# Antibody Fv variants against a PadR-family domain

The target was the transcription regulator PadR N-terminal domain-containing protein from Amycolatopsis.

Target sequence: MRSTREMRKLAAVLLAGTAEARFYGDDLRRATHVHRRRLYPLLTLLLERGWLTDGWDGPAPAEPKRYFVLTDVGRRELARP

Starting Fv, with heavy (HC) and light (LC) chains each numbered sequentially: VH: EVKLEESGGGLVQPGGSLKLSCAASGFTISDYSMSWVRQTPDKRLELVAATFGDRGTIYYPDSVKGRFTISRDRAKNTLYLQMSSLKSEDTAMYYCTRGSRTRPSYFAYWGQGTLVTVSA VL: DIVMTQSQKFMSTSVGDRVTVTCKASQNVYMFLAWYQQKPGQSPKGLIYSATYRLSGVPDRFIGSGSGTDFTLTISNVQSGDLAEYFCQQSFTPPFTFGAGTKLELK

Co-folded model of the target and the binder:
């Protein structure tokens, strides 16, 4: 199924990072090859499950940039076979 | 219990300056994204300053950039908005807001507001 | 900037009715959409985040729906205490812009 395959691609990228890795939307799009229109609903689902958190950062004076962090719960759940 | 109490509003002339305060209790101010949101007399809401995340990334919209400065005092657990070069279009109720820990761009808690009137 | 449009400025309703407040974003904001309630003389209060998720203490008669550009807040079984102005707000990208509001009046 396309959404299951896309979720697996996203999970693989998220699991490859360290516990404190910050993932940016454009980087996730490029790494997963999932279009934004399909990627962001998946990210929202993970946010609502508490498997991701988000925040904002960026080098001054640039506009703030959204990032995502995989939670301990999210790492365990996404690693399940 | 989360509380946000704004103060420092008042009547100022165009070109004037004013410093707003927001005393926070029930949480540590440096742990959360904090913002100032204003409501103009026609009831429209606008974000005018924000500090995001644990690193304090600062954002201002173009309408106030260079005129407004957001800051925190950790010892007093207080958020500030320094306003300068005030214009009539800055007339509004100014609210202090706190984001949630995981969703900083959602304005989860609001204070009672402090009124700023810029009039000749 | 993403423009949030609430085309209904005023809505009149009666206790027990169902009312639907609409909000349209000028660009795709996915599910990064919040709803706020402001009662007369009070500050705004959060109702819904992530388009559909009620905050704690918000009655289940407040139902958020939509994604992308088109969003609704439905209030079923309207109560006299629901007399307020309702604002949508996108949280996808700064500036986190608000709709102009929809004022619900109870008859």
């Amino acid at each position: 199924m396309r959404s299951t395959r896309e979720m697996r691609k996203l999970a693989a990228v998220l699991l490859a990072g360290t516990a404190e890795a910050r993932f940016y939307g454009d980087d996730l799009r490029r790494a997963t090859h999932v279009h934004r229109r399909r990627l962001y609903p998946l990210l929202t689902l993970l946010l609502e499950r508490g498997w991701l958190t988000d925040g904002w950062d960026g080098p001054a004076p640039a506009e703030p940039k959204r990032y995502f962090v995989l939670t301990d719960v999210g790492r365990r759940e996404l690693a399940r076979p | 219990e989360v509380k946000l109490e704004e103060s420092g509003g008042g009547l100022v002339q165009p070109g004037g300056s004013l410093k707003l305060s927001c005393a926070a209790s029930g949480f540590t101010i440096s742990d959360y994204s904090m913002s100032w949101v204003r409501q103009t007399p026609d009831k429209r809401l606008e974000l005018v300053a924000a500090t995001f995340g644990d690193r304090g990334t600062i954002y201002y919209p173009d309408s106030v950039k260079g005129r407004f400065t957001i800051s925190r005092d950790r010892a007093k657990n207080t958020l500030y908005l320094q306003m300068s070069s005030l214009k009539s279009e800055d007339t509004a109720m100014y609210y202090c807001t706190r984001g949630s820990r995981t969703r900083p761009s959602y304005f989860a808690y609001w204070g009672q507001g402090t009124l700023v009137t810029v009039s000749a | 900037d993403i423009v949030m449009t609430q085309s209904q400025k005023f809505m009149s309703t009666s206790v027990g009715d169902r009312v639907t407040v609409t909000c349209k974003a000028s660009q795709n904001v996915y599910m990064f959409l919040a709803w706020y309630q402001q009662k007369p003389g009070q500050s705004p209060k959060g109702l819904i985040y992530s388009a559909t998720y009620r905050l704690s203490g918000v009655p289940d008669r407040f139902i958020g729906s939509g994604s992308g550009t088109d969003f609704t807040l439905t209030i079923s079984n309207v109560q006299s205490g629901d007399l307020a102005e309702y604002f949508c707000q996108q949280s996808f990208t700064p500036p986190f812009t608000f709709g102009a509001g929809t004022k619900l009046e109870l008859k």

All structures and binding effects below are computed predictions that only experiments could confirm.

## 1. HC D54→N + HC S105→G

HC D54 in CDR-H2 formed a salt bridge with target R22, and HC S105 in CDR-H3 grazed target W56 and R66. The variant was a far poorer predicted binder and could not be placed reliably on the target. Losing the negative charge may have contributed, though the mutations were not separated.

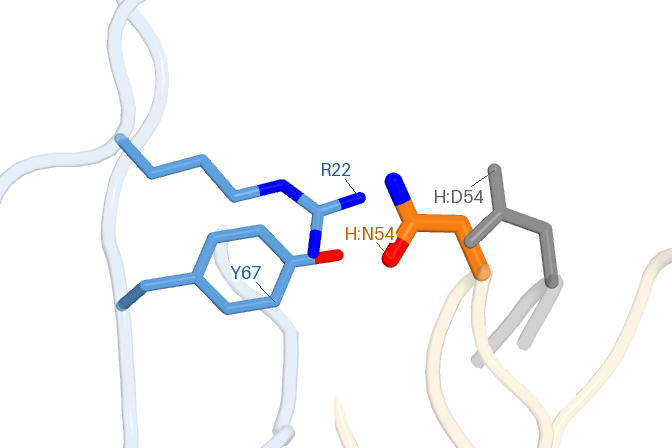
HC D54→N overlaid on the starting pose near target R22 and Y67, with the old side chain gray, the new one orange and target residues blue. Here and below, any dashes link polar atoms that lie close in one sampled model; the description keeps to bonds found in a majority of the models.

## 2. HC F52→Y + HC D54→T

HC F52 lay against target W56 and P64, near the HC D54 salt bridge. These mutations were predicted to destabilize the complex severely. No dependable pose emerged, so either the added hydroxyl or the missing charge could have been responsible.

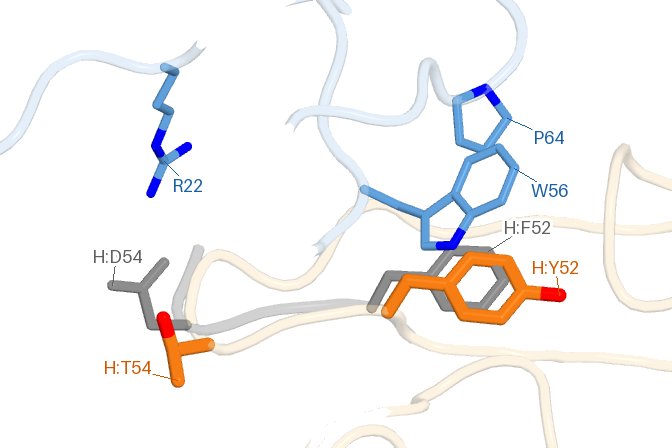
HC F52→Y + HC D54→T overlaid on the starting pose near target R22, W56 and P64.

## 3. HC T57→D + HC R103→S + LC F92→A

HC T57 touched target D57 and P64, while HC R103 contacted target L47 and paired with E48. LC F92 rested on target Y40, its backbone hydrogen-bonding to R66. The variant was a much poorer predicted binder, and the starting Fv remained the working design. Its pose was uncertain, but an acid beside target D57 and the loss of an aromatic ring were plausible liabilities.

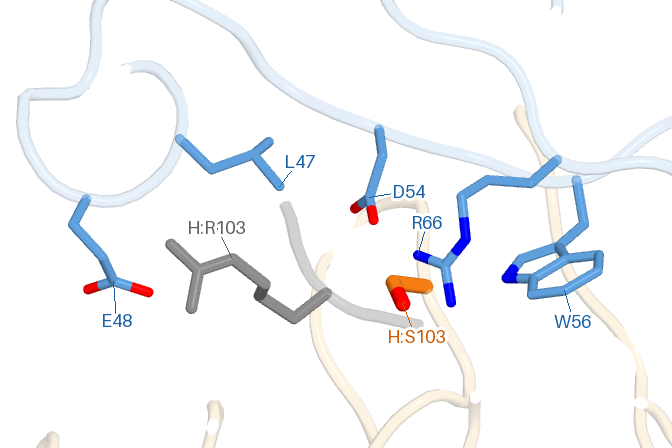
HC R103→S overlaid on the starting pose near target L47, E48 and D54.

## 4. LC P94→L

LC P94 in CDR-L3 lay against W56 on a target strand. Leucine was predicted to stabilize the complex, and this variant became the working design. It retained target W56 and also reached P64, while HC R55 gained a salt bridge with target D57. The longer hydrophobic side chain probably covered this nonpolar patch more fully.

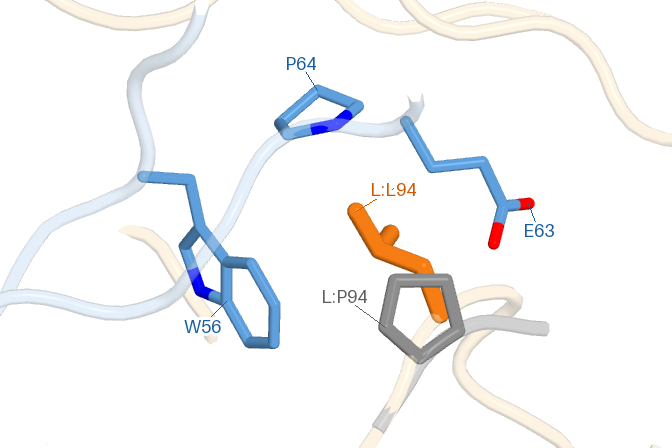
LC P94→L with target W56, E63 and P64.

## 5. HC F52→I + HC T57→S

Both HC residues touched target P64; HC F52 also contacted target W56, and HC T57 hydrogen-bonded to target D57. The result was a poorer predicted binder. Isoleucine kept only target W56, while serine kept P64 but bonded to the G58 backbone instead. The smaller side chains may have fitted this surface less closely.

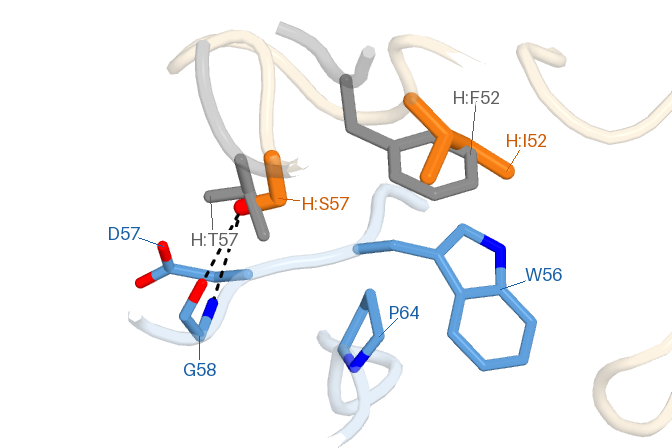
HC F52→I + HC T57→S with target W56, D57, G58 and P64.

## 6. HC P104→S + LC Y53→F

HC P104 in CDR-H3 rested on target D54, whereas LC Y53 had no persistent contact in the working design. This variant was a better predicted binder, and both mutations were carried forward. The serine backbone hydrogen-bonded to target D54, and the phenylalanine met target E48. Replacing proline frees a backbone NH, a possible source of the gain, although neither mutation was tested alone.

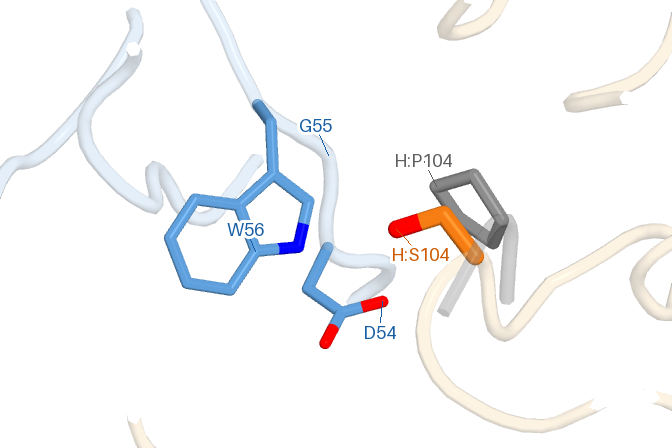
HC P104→S with target D54, G55 and W56.

## 7. HC T102→Y

HC T102 touched target T53 and shared a backbone hydrogen bond with target D54. Tyrosine left predicted binding essentially unchanged and was not adopted. Both interactions persisted, suggesting that this position relied more on its main chain than on side-chain size.

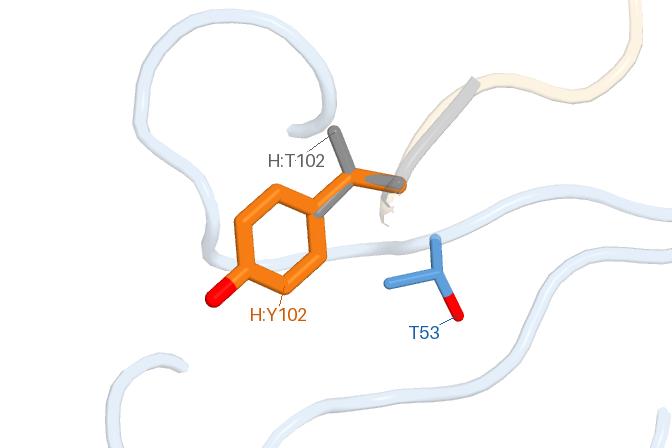
HC T102→Y with target T53.

## 8. HC R55→W + LC M31→L

HC R55 paired with target D57 but also lay against the like-charged R22, and LC M31 touched target T44. The mutations were predicted neither to stabilize nor to destabilize the complex. Tryptophan made no lasting contact, the HC D54 bridge to target R22 disappeared, and leucine added target P41. Reduced repulsion and extra packing may have offset the lost salt bridges.

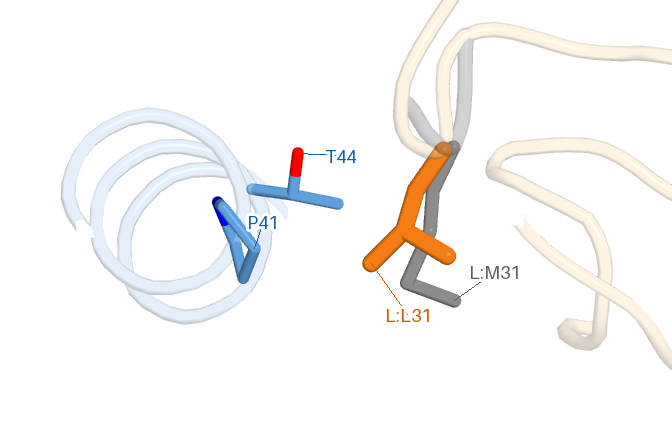
LC M31→L with target P41 and T44.

## 9. HC R103→K + HC S104→G + LC Y49→I

HC R103 contacted target L47 and paired with E48, which framework residue LC Y49 also hydrogen-bonded. The HC S104 backbone bonded to target D54. Together, the mutations were predicted to destabilize the complex. Lysine bonded only to the target E48 backbone, isoleucine lost contact, glycine only grazed target D54, and HC T102 released the strand. A more flexible CDR-H3 was one possible cause.

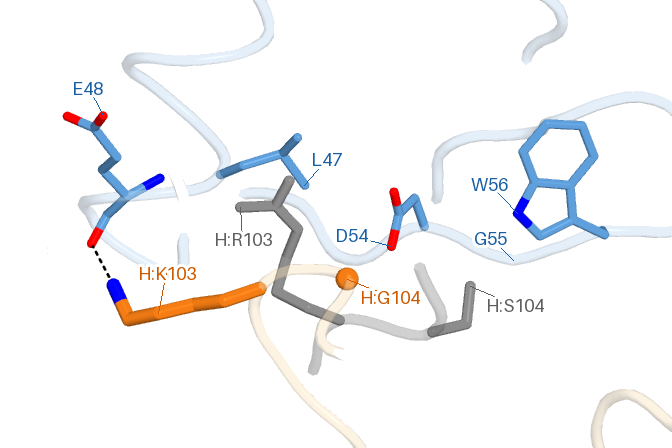
HC R103→K + HC S104→G with target L47, E48 and D54.

## 10. HC D54→Y + HC T57→K + LC Y30→A

HC D54 paired with target R22, HC T57 engaged target D57 and P64, and LC Y30 covered target R36 and Y40. A far poorer predicted binder resulted. The new tyrosine found no steady partner, lysine touched only target D57, and alanine only target Y40. HC R55 also lost its salt bridge, so the penalty may have accumulated across several sites.

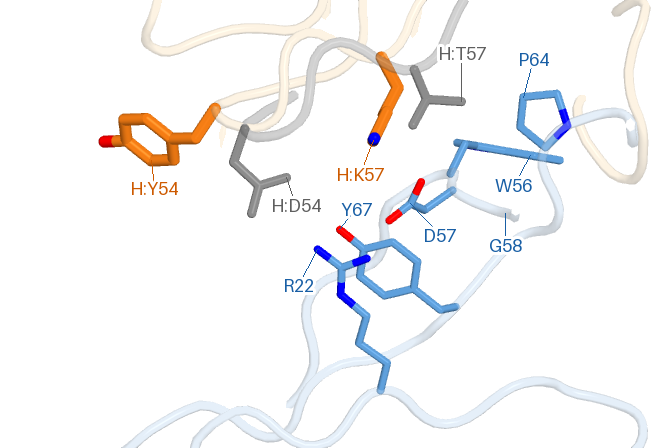
HC D54→Y + HC T57→K with target R22, D57 and P64.

## 11. HC S104→G + LC F32→Y + LC F96→A

HC S104 bonded to target D54, LC F32 lay among target Y40, L47 and R66, and LC F96 met target W56. The combination was predicted to destabilize the complex strongly. Glycine kept the backbone bond, but HC T102 again left the strand. Tyrosine lost target L47 and alanine lost W56, so weakened hydrophobic packing probably contributed.

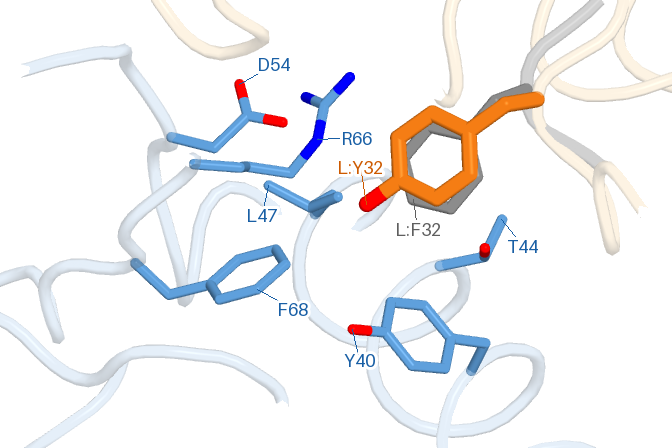
LC F32→Y with target Y40, L47 and R66.

## 12. HC T57→R + HC Y59→K

HC T57 engaged target D57 and P64, while HC Y59 lay along target loop residues E63 and P64. This pair gave a poorer predicted binder. Arginine bonded to the target G58 and A62 backbones, and lysine formed a salt bridge with target E63. These exposed polar contacts apparently did not repay the loss of the tyrosine ring and of hydrogen bonds from HC T102 and HC S105.

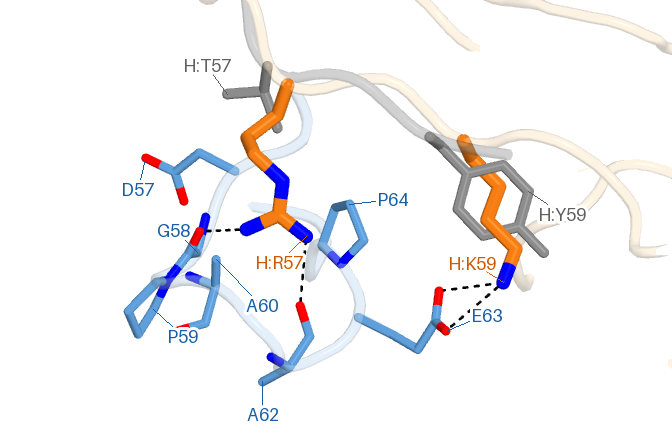
HC T57→R + HC Y59→K with target D57, G58, A62, E63 and P64.

## 13. HC T102→G + HC R103→Y + LC P95→S

HC T102 touched target T53, HC R103 engaged target L47 and E48, and LC P95 had no regular contact. The variant was predicted to destabilize the complex. Glycine kept its backbone bond but lost target T53, and tyrosine kept only target L47. Serine stayed off the target, yet LC F92 lost its bond to target R66, hinting that the proline had helped shape CDR-L3.

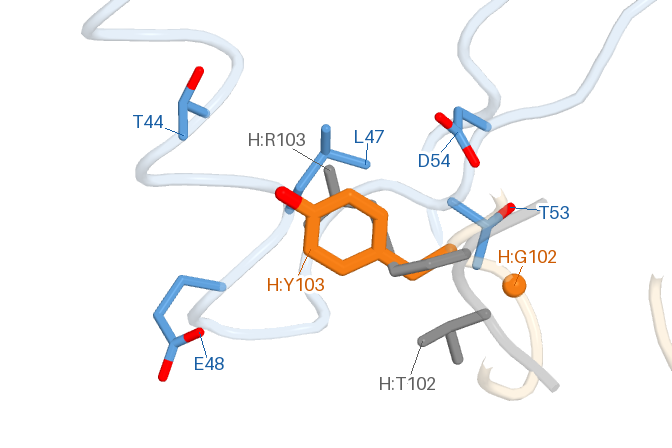
HC T102→G + HC R103→Y with target L47, E48, T53 and D54.

## 14. HC T102→Y + HC S105→G + HC Y106→R

HC T102 lay along target T53 and D54, HC S105 hydrogen-bonded to target D54, W56 and R66, and HC Y106 lacked a steady contact. The variant was a better predicted binder and became the working design. Tyrosine preserved the strand contacts. Neither glycine nor arginine engaged the target, but HC S104 gained hydrogen bonds to target W56 and R66. Since HC T102→Y alone had been neutral, the other mutations or their combination with it probably helped by reshaping the loop.

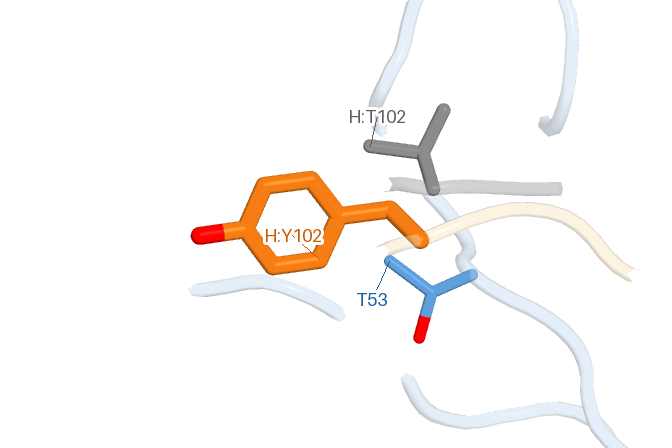
HC T102→Y with target T53.

## 15. HC I58→T

HC I58 in CDR-H2 only brushed target P64. The mutation made a comparable predicted binder and was not retained. Threonine was equally peripheral, which probably explained the tolerance.

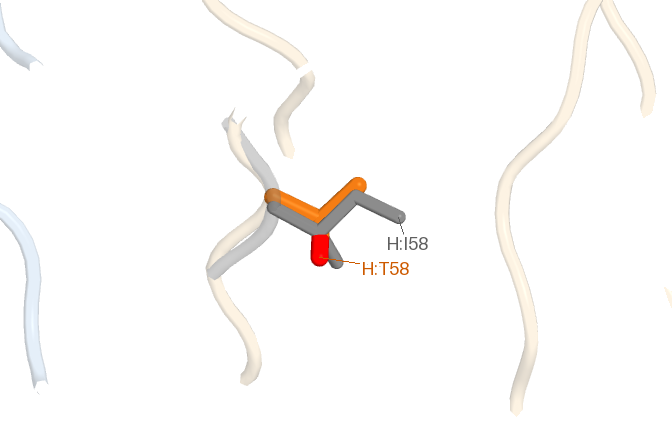
HC I58→T, with no target residue near enough to be drawn.

## 16. LC Y30→D

LC Y30 in CDR-L1 spanned R36, R37, Y40 and P41 on a target helix. Aspartate was predicted to destabilize the complex. It touched only target Y40 and paired with neither arginine, suggesting that this surface favored a broad ring over a short, oppositely charged side chain.

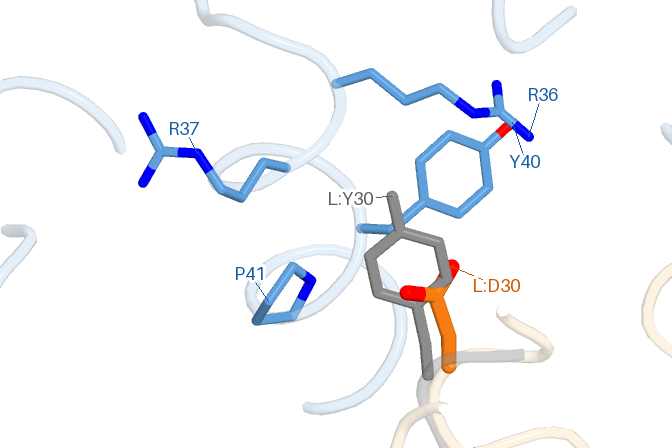
LC Y30→D with target R36, R37, Y40 and P41.

## 17. HC S33→A + HC T57→V + HC R103→S

HC S33 in CDR-H1 had no persistent contact, and HC T57 touched target D57 and P64. HC R103 contacted target L47 and now paired with target D54. Predicted binding was about the same, so the working design stood. Alanine stayed off the target, valine reproduced the threonine packing, and serine hydrogen-bonded to target D54. Neither the threonine hydroxyl nor the arginine charge appeared essential in this background.

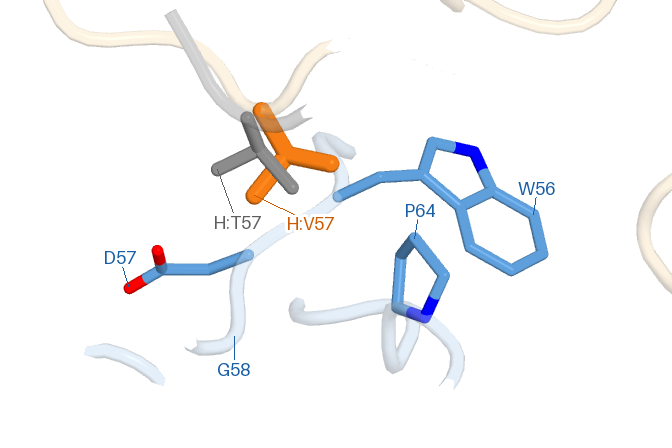
HC T57→V with target W56, D57, G58 and P64.

## Final design and target preferences

Variant 14 was the best overall and a far better predicted binder than the starting Fv, with a confidently modelled interface. It carried LC Y53→F + LC P94→L + HC T102→Y + HC P104→S + HC S105→G + HC Y106→R.

Final sequence: VH: EVKLEESGGGLVQPGGSLKLSCAASGFTISDYSMSWVRQTPDKRLELVAATFGDRGTIYYPDSVKGRFTISRDRAKNTLYLQMSSLKSEDTAMYYCTRGSRYRSGRFAYWGQGTLVTVSA VL: DIVMTQSQKFMSTSVGDRVTVTCKASQNVYMFLAWYQQKPGQSPKGLIYSATFRLSGVPDRFIGSGSGTDFTLTISNVQSGDLAEYFCQQSFTLPFTFGAGTKLELK

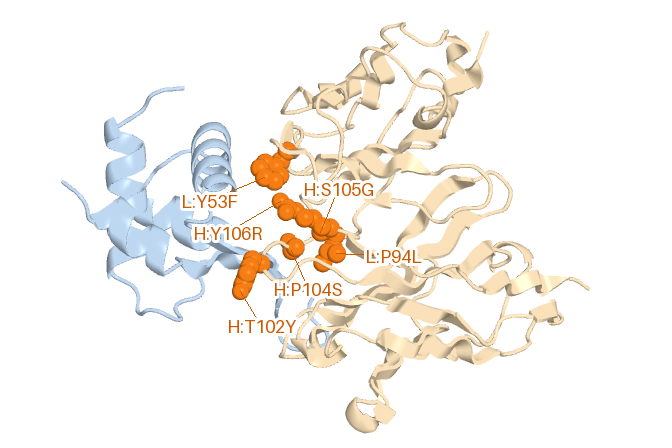
The whole final complex, with the target pale blue, the Fv pale orange and side chains that differ from the start as orange spheres.

The predictions favored hydrophobic cover of target W56 and P64, supplied by LC L94, LC F96, HC F52 and HC Y59, alongside a compact, branched threonine or valine at HC 57. The target helix from R36 to L47 suited aromatic rings at LC 30, 32 and 92. Along target T53 to W56, the favored CDR-H3 offered backbone hydrogen bonds and a serine at HC 104 that also reached target R66, while HC 102 accepted threonine or tyrosine.

Aspartate at HC 54, facing target R22, appeared worth keeping: every variant replacing it fared far worse, although each carried other mutations and variant 8 lost the salt bridge without a net penalty. The clearest change to avoid was trading the LC Y30 ring for aspartate. On the weaker evidence of combined mutations, the predictions also disfavored shrinking other interface aromatics, charging HC 57 and placing glycine at HC 104.